# Mutations at the interface of a DNA ligase minibinder

The target was an ATP-dependent DNA ligase from Bacillales.

Target sequence: MGQLQNLLPKEPMAPISTDQITTGEDWGYQLKWDGVRILAGLDQNRVSLYSRKLLDKTSLYPEVVQALSVLQDRRLLLDGEVVYFHPELGRPVFQKVLQRERSRTVSTSAPLFTYVLFDILVDGDEDLRKLPYLERHHRLKETVSDIPGLLTADLFLEGEPLWDWAEQRGWEGIVMKRLSSPYREGKKHRDWYKKKIAVNMAASAVAMIIREGRVASLVIADDDGNYIGRASLGLNEQTKKKLLQYAESHRADAIWRTLHTDLKKEQLAWLNQPLSVQVTFLEWSQDGMMRHPKLVSIEGV

Starting binder sequence: SKKEKKELKKILKYKIDKYKKELIVLKKKIDELEKADSSDDNKKKLLFYENEYQRTAAKNFVAEPPYLFVPDLV

Predicted starting complex, target first:
Amino acid sequence: MGQLQNLLPKEPMAPISTDQITTGEDWGYQLKWDGVRILAGLDQNRVSLYSRKLLDKTSLYPEVVQALSVLQDRRLLLDGEVVYFHPELGRPVFQKVLQRERSRTVSTSAPLFTYVLFDILVDGDEDLRKLPYLERHHRLKETVSDIPGLLTADLFLEGEPLWDWAEQRGWEGIVMKRLSSPYREGKKHRDWYKKKIAVNMAASAVAMIIREGRVASLVIADDDGNYIGRASLGLNEQTKKKLLQYAESHRADAIWRTLHTDLKKEQLAWLNQPLSVQVTFLEWSQDGMMRHPKLVSIEGV
Amino acid sequence: SKKEKKELKKILKYKIDKYKKELIVLKKKIDELEKADSSDDNKKKLLFYENEYQRTAAKNFVAEPPYLFVPDLV
């Protein structure tokens, strides 16, 4: 068997979006863990981590490397998601992992992430990709059972109850996998599907976009003060009038030294006291922006 | 089979009970440290137990199954 690096999938297997939950005995279901996709290679007493695009991430997730070190005398290629599980919300919070991805160094005060594994592609001299997913999942659970910092994504046999559970608890969604399927790169398959729940979160309006003397939209930041997009859906004319009055009495200087290109041609009214908002959106973009945001509520309006 | 489903439910219940006991212990330690002096040593201990708590909560949350049956919970 050649070097493990040559066995990395160039396009890791990705689920296809759907609004339907599959049915039948050849399907298994898993919670969709919201984080970043990471492939782990263990070979020659060394642990290496790779992004979905095969960029080396080993130094960015030292706690994952350490968790995997108990297996480093093995030859393994693993597929999974690095997440932060928020114990009070009872779900993963993508923004914590995104914050790590944007950092130059790993702070000693940073939260420790968990590596949630859902597939195993290589074990010793065996290439497992031709095996059914059910067999690969069984091999995975045997390999990584009870290791601190690692989880195996549990495989459920009933899709609708898992979806209802995920929806009630604000999870990202579910992944549906054909149990008899091999591992196939990319999205050229009919074997893995995902159904997503819209993201619902609290955020802050730090500025308003003004057009022709009226509030057009809100500039939204996360809990760490990062720009995550602008939102206009959910604003009626009465709300816009209240917001304009708020902006006039709460004027402030800009909080960001460099504006996102999304904002550069806009007139911005910065707020000395940001407004708490509740937003919903379809998903996070790769750049950490909300896709199709809608304002659900605005504090005091 | 019916017998296999019963055995899997027992294993799952054991894991849930184990993690719940661990979470109680960790929460108690966090509460004690939150009431203690804000020394650098206590801040480091608090961060350690908070990380252990959230990682253990992740295990308990997914081990606290719905009524769902899974084929390989081991």

All structures and binding effects described here came from computation, not measurement.

## The binder's second helix

The first candidate carried Gln54Trp. In the starting design, which served as the initial reference, binder Gln54 lay against target Tyr84 and Pro87 and hydrogen-bonded to the target backbone at Leu112. Gln54Trp was expected to weaken binding and was dropped. The variant could not be placed reliably on the target, so its contacts were unknown. Tryptophan may have been too bulky, or unable to reproduce the slender glutamine's hydrogen bond.

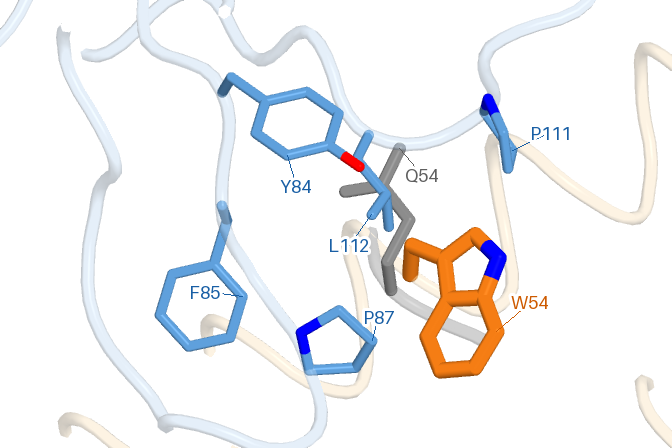
Gln54Trp, with the old side chain in gray, the new one in orange, and target Tyr84, Phe85, Pro87, Pro111 and Leu112 in blue. Each close-up shows one of several predicted models, with close polar atoms joined by dashes; a bond that most other predictions lack is treated as absent in the text.

Pro66Ala replaced a proline that rested on target Phe156 and Trp165. Predicted binding was greatly improved, and this candidate became the reference. The alanine only grazed target Asp154 and Phe156, but the binder shifted. Its Tyr53 gained a hydrogen bond to target Glu88, and its Glu64 met target Trp165 and formed a salt bridge with Arg169. Binder Asn51 left target Pro111, and binder Phe61 left target Trp165 and Trp171. Proline cannot donate a helical backbone hydrogen bond, so removing it probably let the helix settle more favorably.

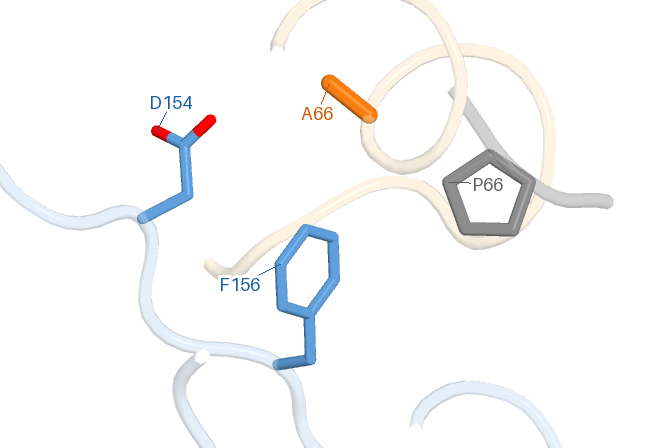
Pro66Ala near target Asp154 and Phe156, with the old binder laid onto the new pose.

Phe61Thr changed a ring that now touched target Phe85 and Gly90. By the model's reckoning, the variant was a far stronger binder than the reference, which it replaced. Threonine kept the Phe85 contact and reached target Trp165. Farther along, binder Asp72 gained a backbone hydrogen bond with target Leu157 and came up against Glu158, while binder Phe69 lost target Leu162 and binder Pro71 lost target Asp154 and Phe156. The smaller side chain may have fitted more easily among the target's aromatic rings.

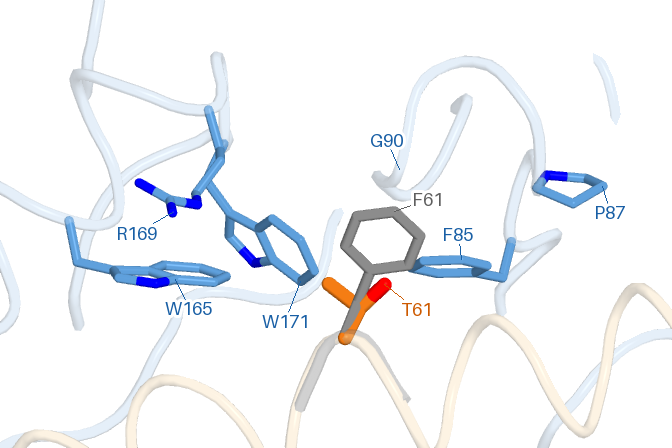
Phe61Thr among target Phe85, Gly90, Trp165 and Trp171.

Pro65Val altered a proline that contacted target Trp165. Relative to the reference, it strengthened the modelled association and was carried forward with Pro66Ala+Phe61Thr. Valine touched target Leu31 and Phe156 as well as Trp165, and binder Phe69 regained target Leu162. Fuller hydrophobic packing, perhaps with a more regular helix, apparently outweighed the loss of binder Glu64's salt bridge and of binder Gln54's packing and hydrogen bond with target Phe85.

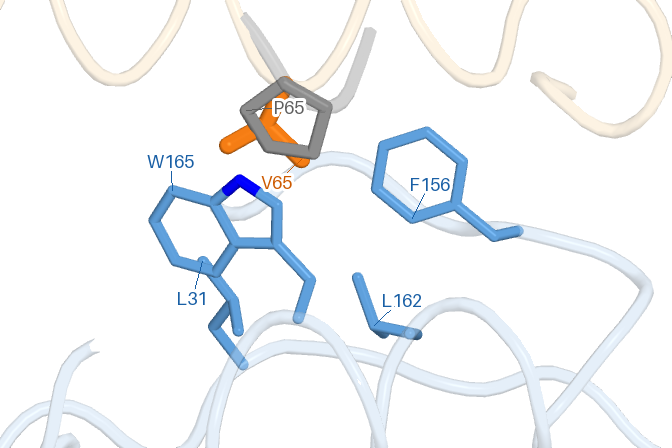
Pro65Val beside target Leu31, Phe156, Leu162 and Trp165.

## The helix end and the interface margins

Asp72Asn removed a negative charge close to target Glu158. The aspartate had touched that residue and target Leu157, bonding to the latter backbone to backbone. Computed affinity was maintained, and the reference stayed. Asparagine preserved the backbone bond and hydrogen-bonded to Glu158, but lost the packing against Leu157. The like charges had perhaps cost little.

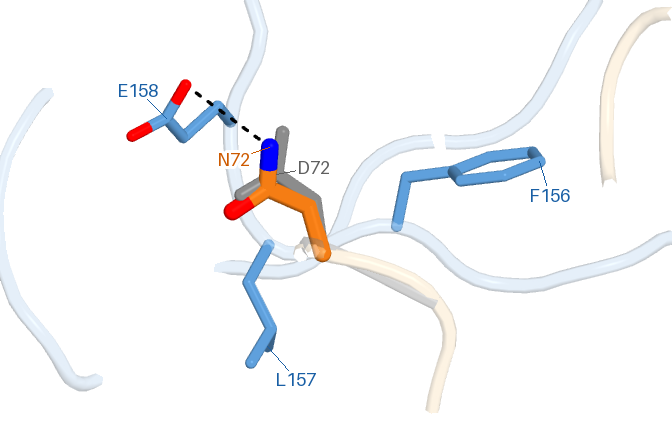
Asp72Asn alongside target Phe156, Leu157 and Glu158.

Glu52Ile changed a binder residue with no consistent target contact. It was expected to leave binding about as it was, and was not kept. Isoleucine found no steady partner either, which likely explained why such different chemistry mattered so little.

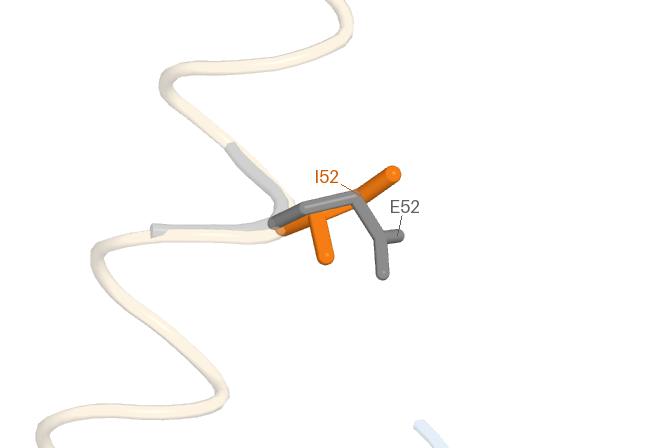
Glu52Ile, with no target residue near enough to be drawn.

Phe69Tyr added a hydroxyl to a ring nestled against target Phe156, Pro161, Leu162 and Trp165. Predicted binding was essentially unchanged, so phenylalanine remained. Tyrosine hydrogen-bonded to the Pro161 backbone but lost Leu162, while packing lapsed between binder Val65 and target Leu31, and between binder Asp72 and target Leu157. The gain and losses may have cancelled.

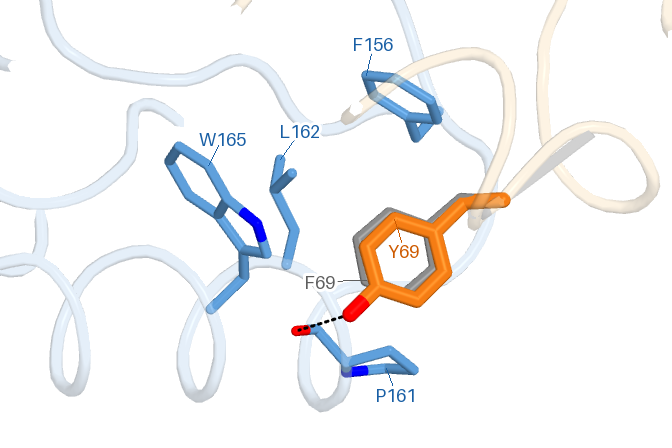
Phe69Tyr with target Phe156, Pro161, Leu162 and Trp165.

Lys59Arg exchanged a lysine that only brushed target Leu151. The model rated this candidate about as good a binder as the reference, which was retained. Arginine made the same glancing contact, suggesting that neither positive side chain contributed much here.

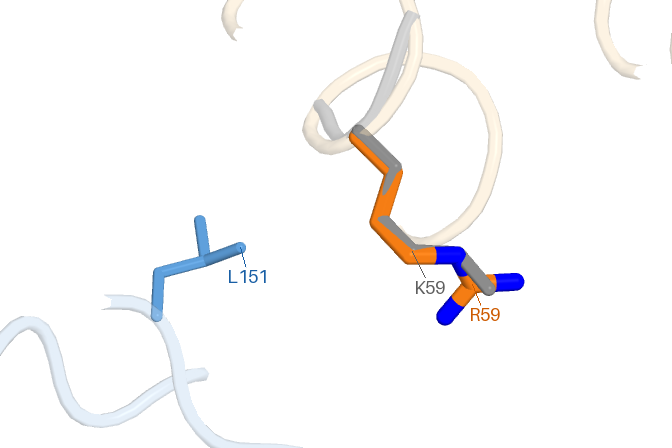
Lys59Arg next to target Leu151.

## The hydrophobic face

Val65Leu enlarged the side chain lying against target Leu31, Phe156 and Trp165. Relative to the reference, it did not appreciably alter the predicted association, and valine stayed. Leucine additionally reached target Leu162, but binder Phe69 lost that same partner and binder Asp72 lost its packing on target Leu157. Contact seemed to have been merely redistributed.

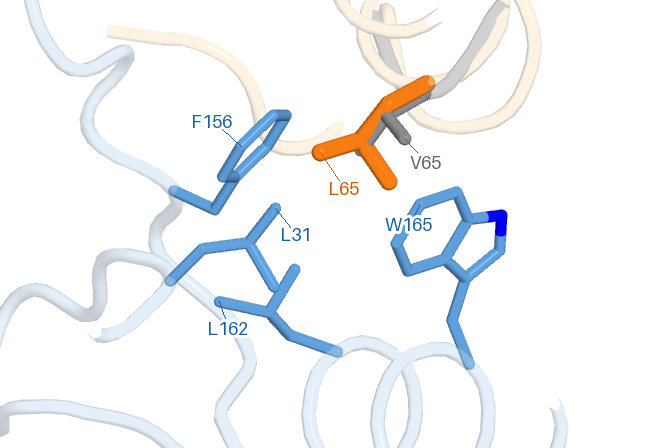
Val65Leu amid target Leu31, Phe156, Leu162 and Trp165.

Ala57Ile put a branched side chain where alanine touched target Phe85 and Pro87. Modelled affinity held steady, and the mutation was set aside. Isoleucine met the same partners, so its extra carbons apparently found little useful surface. A salt bridge between binder Lys27 and target Glu88 disappeared.

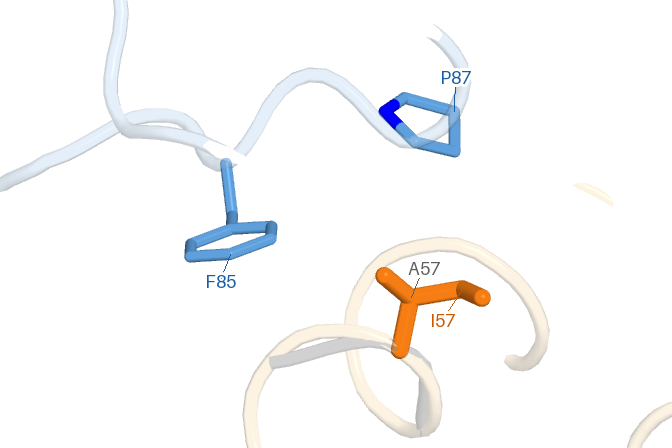
Ala57Ile beside target Phe85 and Pro87.

Val62Ala trimmed a side chain resting on target Trp33. It was expected to leave binding much the same and was not adopted. Alanine still reached Trp33, which may have sufficed. Elsewhere, binder Lys15 formed a salt bridge with target Asp146, binder Lys59 settled against target Leu151, and the binder's Val74 backbone hydrogen-bonded to target Lys141. Binder Asp72 lost its packing on target Leu157.

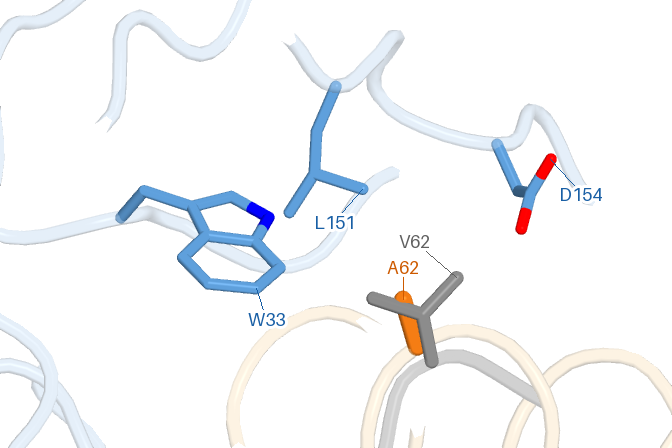
Val62Ala near target Trp33, Leu151 and Asp154.

Val65Trp placed an indole ring where valine met target Leu31, Phe156 and Trp165. Predicted binding was severely impaired, and the reference stood. Tryptophan retained those partners and added target Asp154 and Leu162. Binder Lys15 gained a salt bridge to target Asp146, while binder Lys27 lost its bridge to target Glu88. These contacts did not explain so large a decline, but since leucine was tolerated, the rigid ring plausibly exceeded the available space.

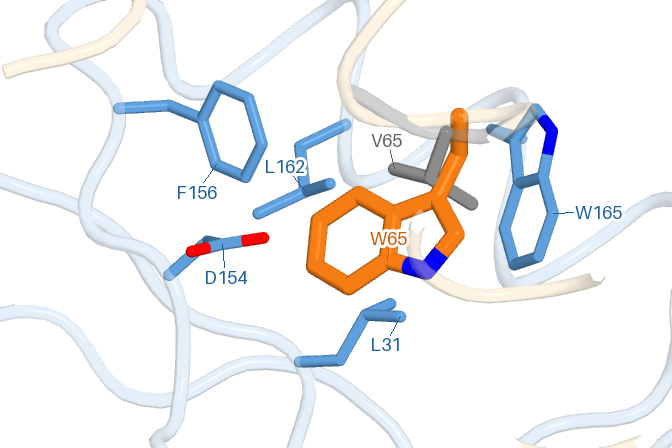
Val65Trp among target Leu31, Asp154, Phe156, Leu162 and Trp165.

Ala57Tyr introduced an aromatic ring at the alanine facing target Phe85 and Pro87. By the model's reckoning, it bound about as well as the reference, and alanine was kept. Like isoleucine, tyrosine touched the same residues, and binder Lys27 again lost its salt bridge. The site seemed to accommodate bulk without rewarding it.

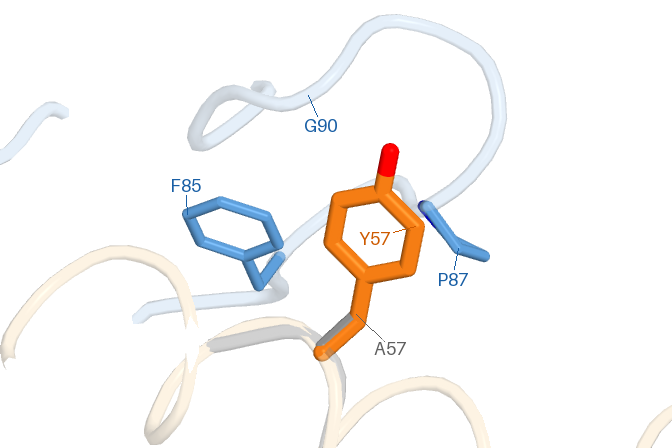
Ala57Tyr with target Phe85, Pro87 and Gly90.

## The backbone pairing at target Leu157

Asp72Val made a nonpolar residue of the aspartate that paired with target Leu157 and lay against Glu158. The computed association hardly differed from that of the reference, which remained in place. Valine kept the backbone bond and both partners, and added target Phe156. That extra packing appeared to be worth little.

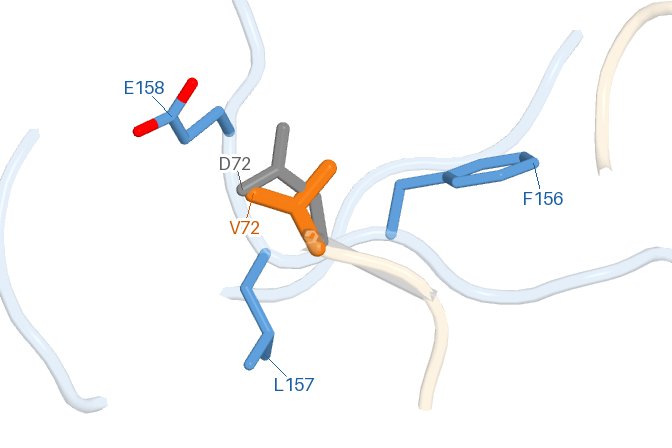
Asp72Val beside target Phe156, Leu157 and Glu158.

Asp72Met replaced the same aspartate, against target Leu157 and Glu158, with a long, flexible side chain. Predicted affinity was maintained, and the mutation was not carried forward. Methionine touched target Phe156, Glu158 and Pro161. The backbone bond to Leu157 survived every substitution here, a likely reason for the position's tolerance.

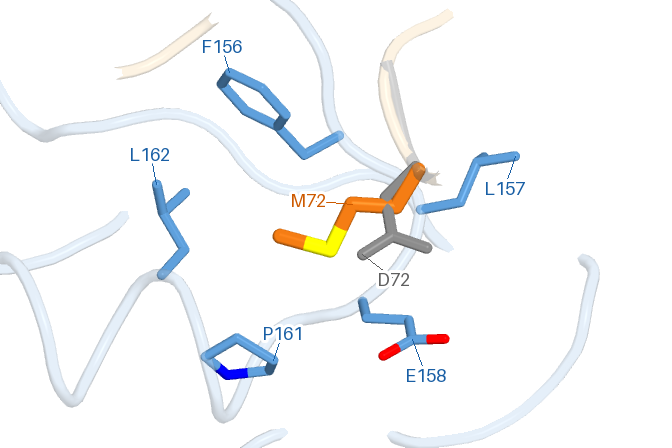
Asp72Met near target Phe156, Leu157, Glu158 and Pro161.

## The interface as a whole

The best design overall was Phe61Thr+Pro65Val+Pro66Ala, predicted to bind far better than the start through a confidently modelled interface.

Its sequence: SKKEKKELKKILKYKIDKYKKELIVLKKKIDELEKADSSDDNKKKLLFYENEYQRTAAKNTVAEVAYLFVPDLV

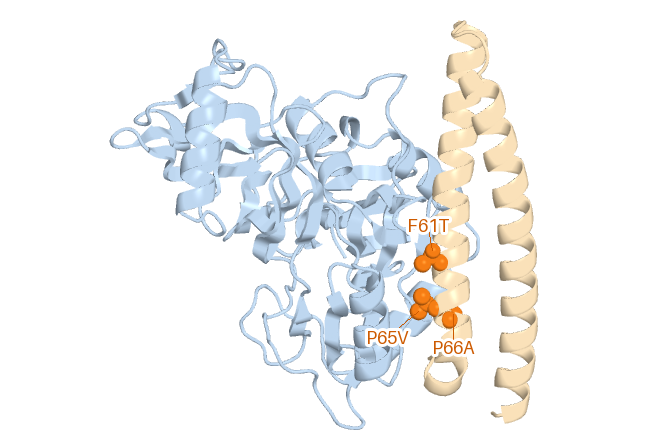
The whole complex, with the target in pale blue, the binder in pale orange and the Phe61Thr+Pro65Val+Pro66Ala side chains as orange spheres.

The predictions favored a helix presenting modest side chains to the target's aromatic surface of Phe85, Phe156 and Trp165. On the binder, that meant threonine over phenylalanine at 61, a medium aliphatic residue such as valine or leucine at 65, and alanine over proline at 66. Glutamine at 54, able to hydrogen-bond to the target backbone, was preferred to tryptophan. Either phenylalanine or tyrosine served at 69, and either valine or alanine at 62.

Binder position 72 seemed to work mainly through its backbone, while 52, 57 and 59 tolerated the mutations tried. Binder Asn51, Arg55 and Val74 also hydrogen-bonded to the target backbone, though their importance went untested. Above all, the predictions favored avoiding proline at binder positions 65 and 66, and large aromatic side chains at 54, 61 and 65.